Interviewer: The target is a bacterial MoaD/ThiS family protein, and the binder is an antibody Fv, numbered sequentially along each chain. Here are the sequences.
Target: MNDTVDQTVEVKVELFGRARIAADRREVTVVVPNRAGARDVAAALLESCPELEGLAVLEDGSGLLESYTLNLNGTTFIGESPVPIEPGDTLLLFSSQAGG
Starting heavy and light chains: VH: DVQLQESGPSLVKPSQTLSLTCSVTGDPSLIDHLSWIRKFPGNRLEYMGYVLDSGVTIYNPSLKSRISITRDTSKNQYYLDLNSVTTEDTATYYCANDDLDYWGQGTLVTVSA VL: DIVLTQSPATLSVTPGNSVSLSCRASQSVYENFHWYQQKSHESPRLLIKYTSTLESGIPSRFSGSGSGTDFTLSINSVETEDFGMYFCQQDEYLPPTFGGGTKLEIK

In silico complex, binder last:
Amino acid sequence: MNDTVDQTVEVKVELFGRARIAADRREVTVVVPNRAGARDVAAALLESCPELEGLAVLEDGSGLLESYTLNLNGTTFIGESPVPIEPGDTLLLFSSQAGG
Amino acid sequence: DVQLQESGPSLVKPSQTLSLTCSVTGDPSLIDHLSWIRKFPGNRLEYMGYVLDSGVTIYNPSLKSRISITRDTSKNQYYLDLNSVTTEDTATYYCANDDLDYWGQGTLVTVSA
Amino acid sequence: DIVLTQSPATLSVTPGNSVSLSCRASQSVYENFHWYQQKSHESPRLLIKYTSTLESGIPSRFSGSGSGTDFTLSINSVETEDFGMYFCQQDEYLPPTFGGGTKLEIK
């Protein structure tokens, strides 16, 4: 019997640029809901890697800075609307030039 | 210690697919992610893309419709395919680790009729 | 893409003199900035990472400085083995980009 309401999953977040420097590592493992949006990932990042506060993650922990982009598996942009996250997925966190 | 070496054809005709292999010897644990970079005549360097240890790829947008980077972890080999080449794809092609501190020796590929 | 502009394109120097090579980024890349050397018929070699950190095995006559958009590679007392191409590179923004190079040649 699977009760999916509070399920979480461990995923890798690959870090680029200043986030990689601040974390002093290429990737971090975070725990997110099995349906997650950018806010969920930001909160999980702050918990696992507080060095990202005020850099990639807003100082209040409510989301990512506007200059950061979150991508699932190199194929799907993650914004406000949650998407399915499965074991073995990789999230990419990188700086983007001026957003659209 | 790790060594990288590119291999493949040195001459490719326009409209064909350029296919290269990067072979990793030594300690493959030193290669988490593998990058492909090319240097054009006139010394301009271009980062083409890379593949993560998970198999996820990240490509330079200028190439994304033509490029494929893959790997075979059982052989410690990485592959570059570049489709529909033109003479402007003539370059020396390098593989390198993610931090770009280990590079292969490079292989010149000429695209010519 | 982030454009890196290197100057001068060619720099002629007598061995024993010191030189500085310049690289300017089209927008801030913070300290995510690196320098490479490439001699004829060789692969690029990392010299300086993160603006100013000397890579292991690189002679101490090389140094890097700068921040944001303006970066400098300095070579004290150039030796004959130092002649070749020098490239700057940023990896704050994807895709990573390289400068157009400075050729260091004997005067």
What does the site look like?

Designer: MoaD/ThiS proteins are small sulfur carriers with a ubiquitin-like fold. The site has a greasy patch (target Phe16, Leu92, Phe94), a basic region (target Arg18, Arg20, Arg26), one acidic residue, target Glu14, and a polar edge (target Ser95, Ser96, Gln97). The heavy chain brings H:Asp98 and H:Asp99 to the arginines and H:Tyr50 and H:Ile58 to the greasy patch. The light chain covers target Arg18 and the polar edge. All structures and binding effects discussed here come from computational prediction; none has been measured in a laboratory.

Interviewer: Round 1 pairs H:V56S with H:T57I. What do the old residues do?

Designer: H:Val56 rests against target Asn73, while H:Thr57 only grazes target Gly74. The pair is predicted to be deleterious, so the starting design remains the current lead. H:Ser56 and H:Ile57 keep those same contacts, and H:Leu52 even reaches target Leu92. The contacts don't explain the loss.

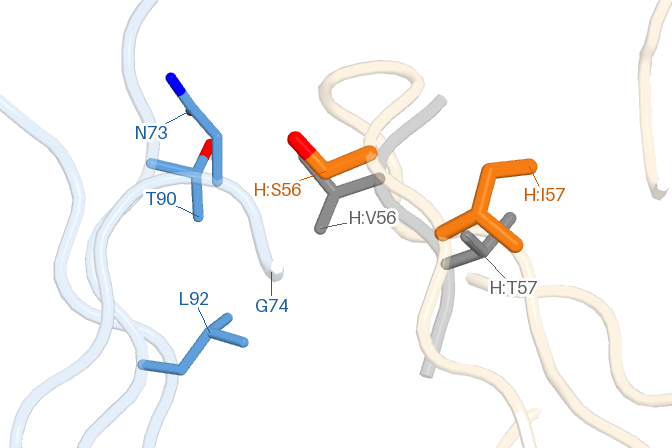
H:V56S and H:T57I near target Asn73, Gly74, Thr90 and Leu92, with old side chains gray, new ones orange and target residues blue. Only one of the repeated predictions is pictured each time, with dashes for its possible hydrogen bonds; the discussion ignores those that don't recur across predictions.

Interviewer: Round 2 is H:D32Q. What is at stake?

Designer: H:Asp32 forms a salt bridge with target Arg26. Replacing it is predicted to be neutral, and the lead stays put. H:Gln32 makes no lasting contact with the target, and H:His33 comes away from target Glu14, though H:Val56 now meets target Leu92. Perhaps the lost charge matters little because H:Asp98 and H:Asp99 also pair with target Arg26.

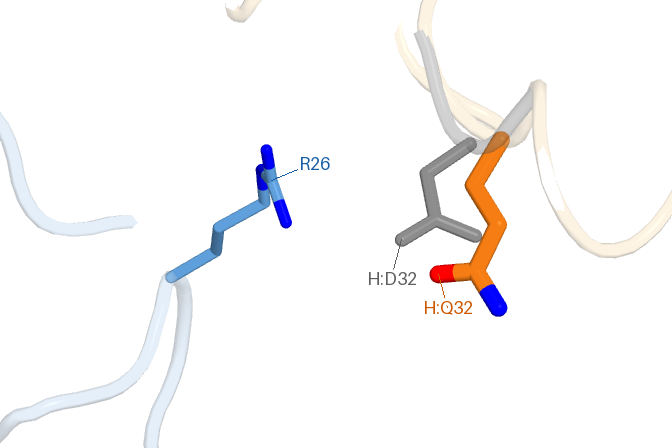
H:D32Q beside target Arg26.

Interviewer: Round 3 moves to the light chain, with L:Y93I and L:L94R together.

Designer: L:Tyr93 covers target Ser95, Ser96 and Gln97; L:Leu94 sits against target Phe16 and Phe94. Together, these substitutions are predicted to be neutral, and the current lead is unchanged. Both new residues hold the old contacts. Elsewhere, H:Ile58 gains target Phe94, while H:His33 leaves target Glu14 and L:Asn32 leaves target Gly17. The pair can't show what either substitution does alone.

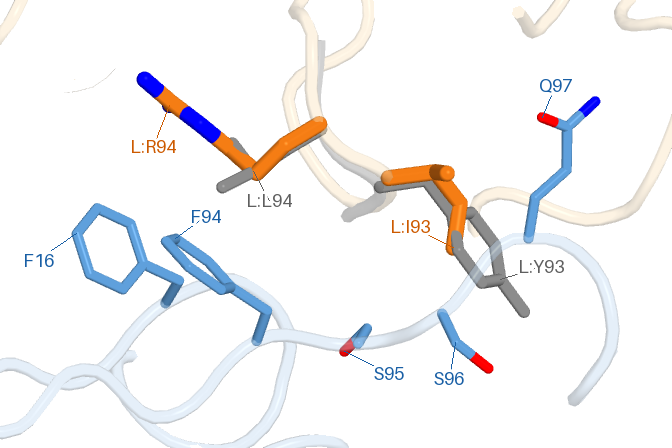
L:Y93I and L:L94R near target Phe16, Phe94, Ser95, Ser96 and Gln97.

Interviewer: Round 4 combines H:V56T and L:N32Y. Where do they sit?

Designer: On opposite sides of the site: H:Val56 against target Asn73, and L:Asn32 against target Gly17, with a hydrogen bond to that glycine's backbone. The combination is predicted to be strongly deleterious and is dropped. The model doesn't settle on a trustworthy placement, so there are no new contacts to read and no way to divide the blame.

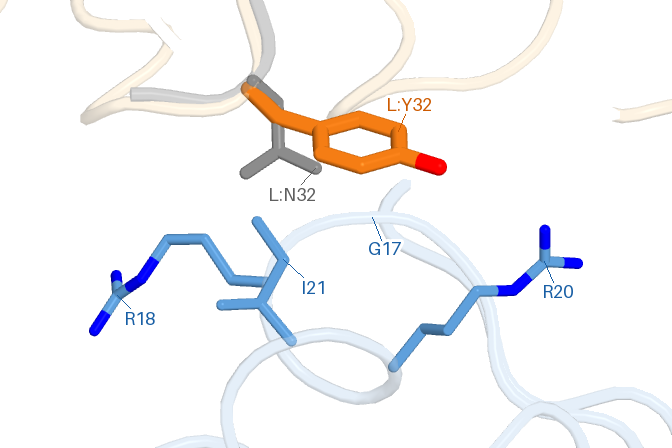
L:N32Y near target Gly17, Arg18, Arg20 and Ile21.

Interviewer: Round 5 tests L:Y93I alone.

Designer: The tyrosine still lies along target Ser95, Ser96 and Gln97. On its own, this substitution is predicted to be deleterious, and the lead doesn't move. L:Ile93 touches the same residues, but L:Glu92 loses its hydrogen bond to target Ser95. Since round 3 came out level, L:Arg94 may have offset the isoleucine there, though that is only an inference.

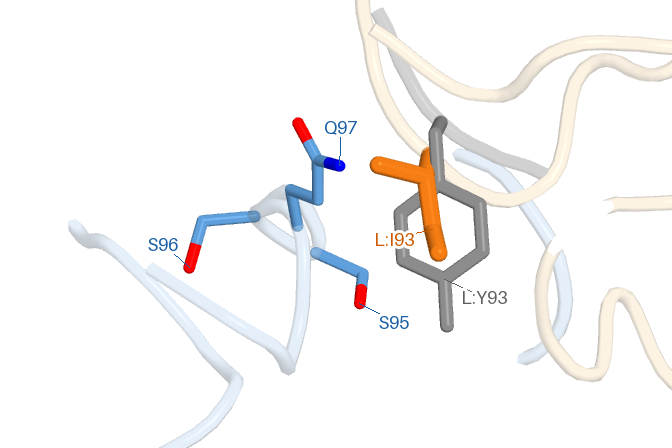
L:Y93I near target Ser95, Ser96 and Gln97.

Interviewer: Round 6 is H:Y50F, which removes a single hydroxyl. What does the tyrosine touch?

Designer: Target Phe16. The substitution is predicted to be beneficial, and it becomes the current lead. H:Phe50 covers target Leu92 as well as Phe16, even though H:His33 and H:Ser54 lose hydrogen bonds to target Glu14 and Thr90. A likely reason is that a purely nonpolar ring suits this greasy patch better.

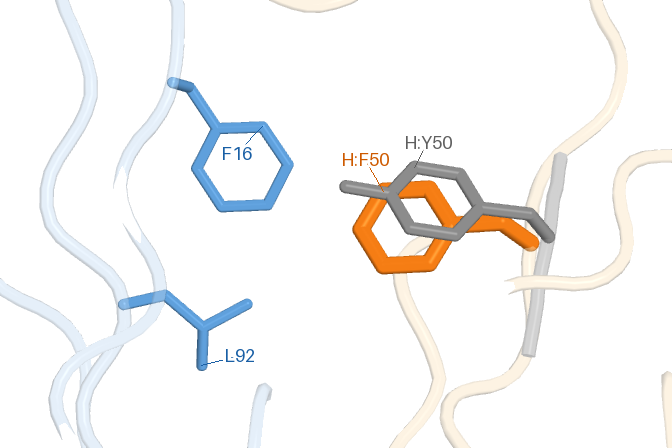
H:Y50F near target Phe16 and Leu92.

Interviewer: With H:Phe50 in place, round 7 tries H:V56L and L:L94I.

Designer: H:Val56 still leans on target Asn73. L:Leu94 fills space beside target Phe16 and Phe94, and its backbone hydrogen-bonds to that of target Ser95. The prediction for the pair is strongly deleterious, so neither is kept. No reliable pose emerges, and the two effects can't be separated. All that can be said is that greasy replacements of similar size aren't automatically safe here.

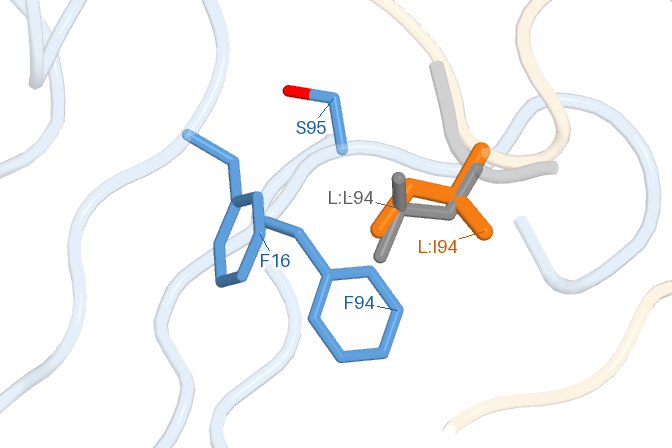
L:L94I near target Phe16, Phe94 and Ser95.

Interviewer: Round 8 is L:E92Q with L:L94Y. What does the glutamate do?

Designer: L:Glu92 has a salt bridge with target Arg18, a hydrogen bond to that arginine's backbone, and another to target Ser95. L:Leu94 has the contacts just described. Making both substitutions is predicted to be strongly deleterious; the lead stands. L:Gln92 keeps the hydrogen bonds but not the salt bridge, and L:Tyr94 loses target Phe16. The missing negative charge is a plausible contributor, but the pairing leaves its share unknown.

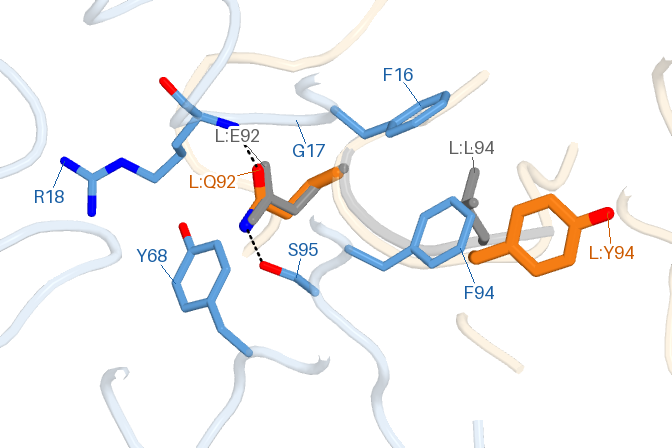
L:E92Q and L:L94Y near target Phe16, Gly17, Arg18, Tyr68, Phe94 and Ser95.

Interviewer: Round 9 returns to L:Tyr93, this time with L:Y93R.

Designer: In the current lead, that tyrosine lies on target Ser95 and Ser96. Arginine here is predicted to be strongly deleterious, and it isn't carried forward. Yet L:Arg93 gains hydrogen bonds to target Ser95 and to the backbone of target Ser96. The visible contacts don't account for the result; it is a reminder that added hydrogen bonds don't guarantee a better prediction.

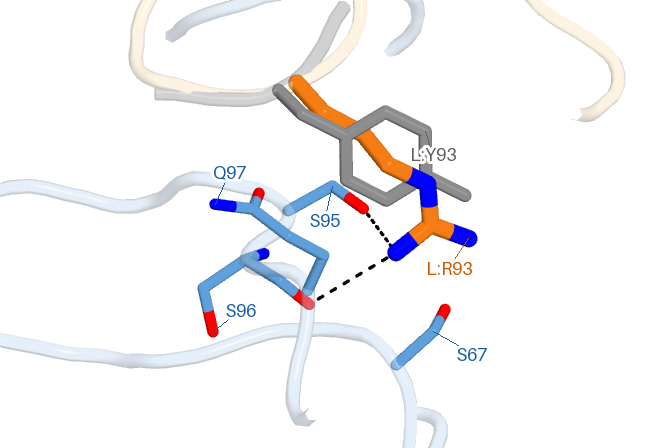
L:Y93R near target Ser67, Ser95, Ser96 and Gln97.

Interviewer: Round 10 puts in two acids, L:Y30E and L:L94D.

Designer: L:Tyr30 lies over target Arg18, and L:Leu94 is still among target Phe16 and Phe94. The double substitution is predicted to be strongly deleterious, leaving the lead as it was. The model offers no dependable pose. An acid facing two phenylalanines is a poor match in polarity, which may be part of the problem, but L:Y30E isn't tested separately.

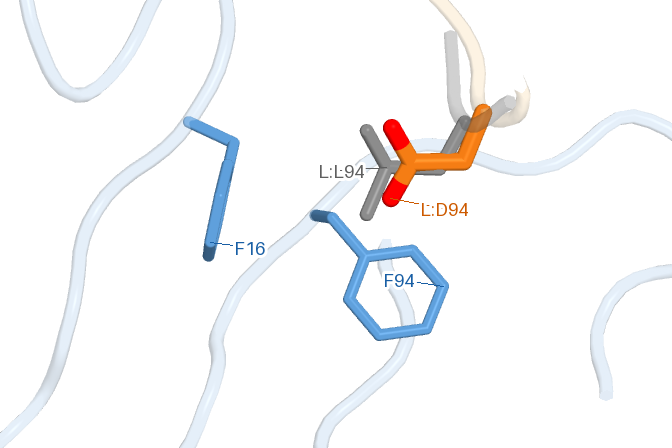
L:L94D, laid onto the earlier design's pose, near target Phe16 and Phe94.

Interviewer: Round 11 pairs H:T57P with H:I58Y.

Designer: H:Thr57 hardly meets target Gly74, and H:Ile58 sits on target Leu92. This pair is predicted to be beneficial and becomes the current lead. H:Tyr58 now lies against target Phe94, while H:Pro57 makes only light contact with target Asn73, Gly74 and Leu92. H:Phe50 gives up target Leu92. The aromatic match at H:58 may help, but the proline could matter too.

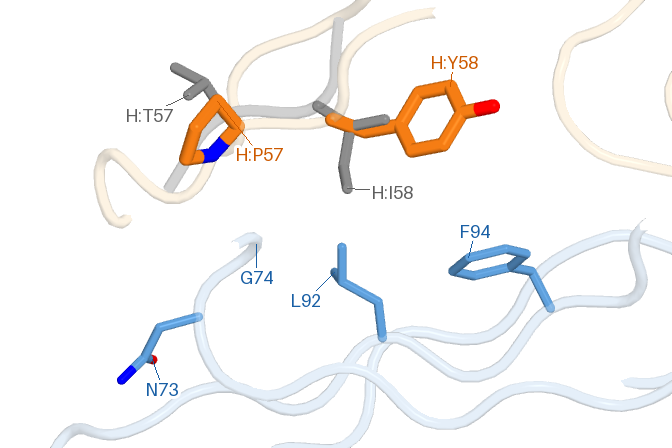
H:I58Y and H:T57P near target Asn73, Gly74, Leu92 and Phe94.

Interviewer: Round 12 changes position 32 in both chains: H:D32W and L:N32Q.

Designer: H:Asp32 now rests on target Arg26 but lies close to target Glu14, which carries the same charge. L:Asn32 touches target Gly17. Together they are predicted to be beneficial, and both go into the current lead. H:Trp32 stays against target Arg26, L:Gln32 reaches target Arg18 as well as Gly17, and H:Asp99 gains a salt bridge with target Arg20. Relief of the like-charge clash may contribute, though neither substitution is isolated.

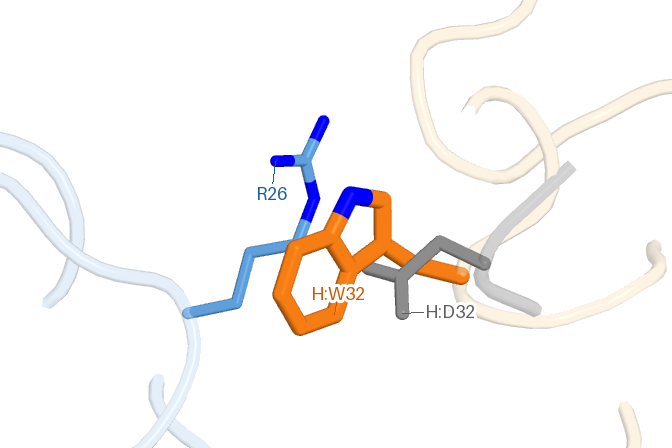
H:D32W beside target Arg26.

Interviewer: Round 13 strips the side chain from L:Tyr93, with L:Y93G.

Designer: The tyrosine is still on target Ser95 and Ser96. Removing it is predicted to be neutral, so the lead is retained. L:Gly93 has only slight contact with target Ser95, and the model also loses salt bridges from H:Asp98 to target Arg20 and from L:Glu92 to target Arg18. Those losses would suggest a penalty, so the contacts don't explain the level result.

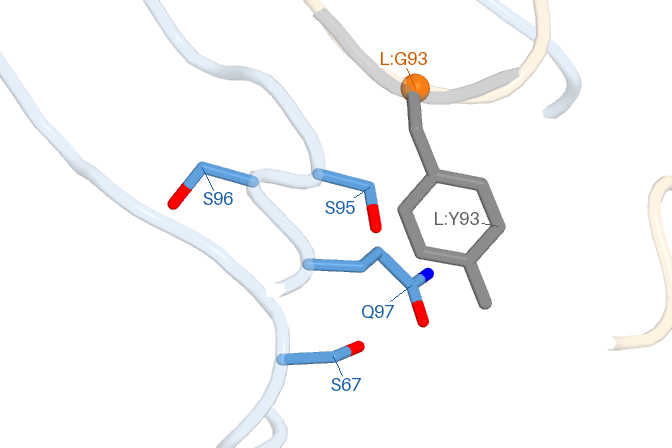
L:Y93G near target Ser67, Ser95, Ser96 and Gln97.

Interviewer: Round 14 is L:E92L, by itself.

Designer: L:Glu92 holds target Arg18 through a salt bridge and a hydrogen bond to its backbone. Leucine is predicted to be strongly deleterious, and the glutamate stays. L:Leu92 still touches target Gly17 and Arg18, but it can't make either polar interaction, and L:Gln32 loses target Arg18. The likely reason is that a nonpolar side chain can't answer the arginine's positive charge.

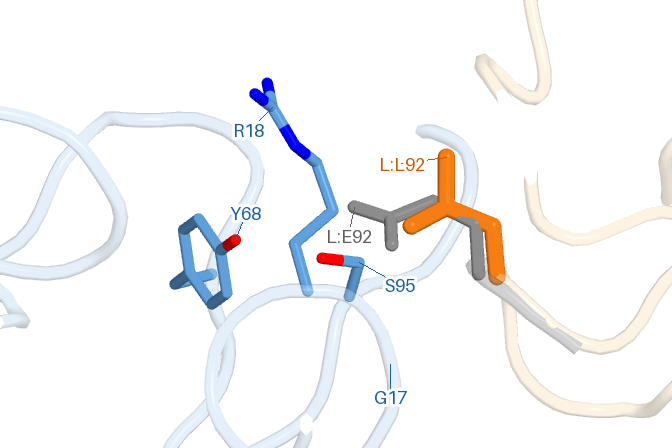
L:E92L near target Gly17, Arg18, Tyr68 and Ser95.

Interviewer: Round 15 combines H:W32D, which restores the original aspartate, with L:L94I.

Designer: H:Trp32 covers target Arg26, and L:Leu94 keeps target Phe16, Phe94 and its backbone link to target Ser95. The pair is predicted to be deleterious and is set aside. H:Asp32 is again near target Glu14, and L:Ile94 loses target Phe16, although H:Phe50 gains target Phe94. The returning like charge may hurt, but the isoleucine may too.

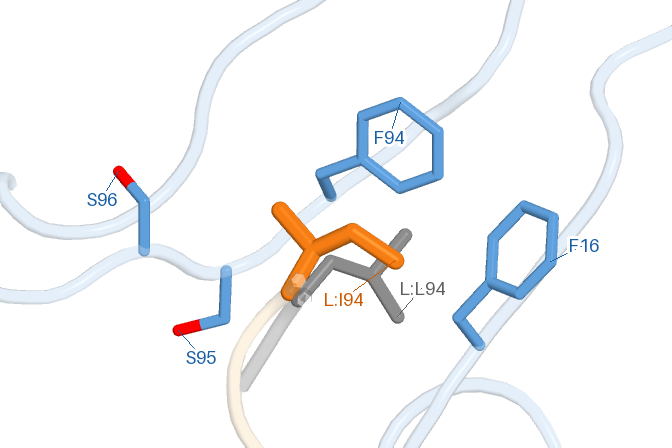
L:L94I near target Phe16, Phe94, Ser95 and Ser96.

Interviewer: So which design finishes on top?

Designer: The one from round 12, carrying H:D32W, H:Y50F, H:T57P, H:I58Y and L:N32Q. It is predicted to be far better than the start.
Final heavy and light chains: VH: DVQLQESGPSLVKPSQTLSLTCSVTGDPSLIWHLSWIRKFPGNRLEYMGFVLDSGVPYYNPSLKSRISITRDTSKNQYYLDLNSVTTEDTATYYCANDDLDYWGQGTLVTVSA VL: DIVLTQSPATLSVTPGNSVSLSCRASQSVYEQFHWYQQKSHESPRLLIKYTSTLESGIPSRFSGSGSGTDFTLSINSVETEDFGMYFCQQDEYLPPTFGGGTKLEIK

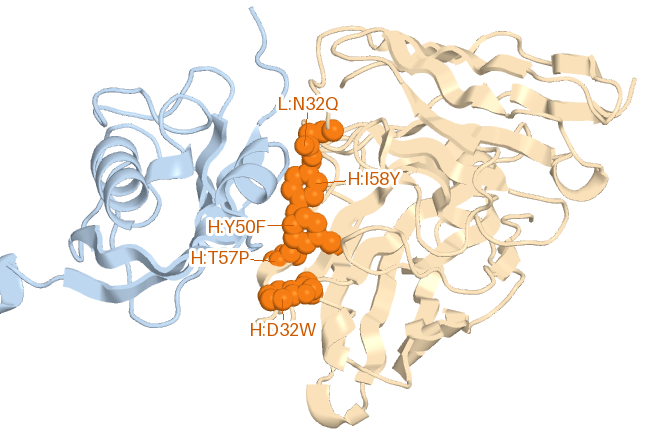
The whole final complex, with the target pale blue, the binder pale orange, and side chains that differ from the start as orange spheres.

Interviewer: What does this target want from a binder?

Designer: The predictions favor three things.

First, acids facing the arginines. L:Glu92 is the clearest case: leucine alone is strongly deleterious, and glutamine fails in a pair. H:Asp98 and H:Asp99 bridge target Arg20 and Arg26 in the final model, but they are never varied, so their importance is inferred.

Second, nonpolar or aromatic side chains over target Phe16, Leu92 and Phe94. Phenylalanine at H:50 has direct support. Tyrosine at H:58 is supported only alongside H:T57P. Leucine at L:94 looks worth keeping, since isoleucine, tyrosine and aspartate all sit in losing pairs, but arginine there came out level beside L:Y93I. Valine at H:56 is a similar case: serine, threonine and leucine each lost, always with a partner.

Third, care at the edges. H:Trp32 and L:Gln32 are favored as a pair; glutamine at H:32 was merely neutral, and tyrosine at L:32 was in a failed pair. At L:93, glycine is tolerated while isoleucine and arginine are not, so the tyrosine seems replaceable, but not by just anything.

What to avoid, then, is losing the negative charge at L:92, and probably placing an acid near target Glu14 or among the phenylalanines. And a tally of contacts shouldn't be trusted alone: L:Y93R gained hydrogen bonds and still fared badly.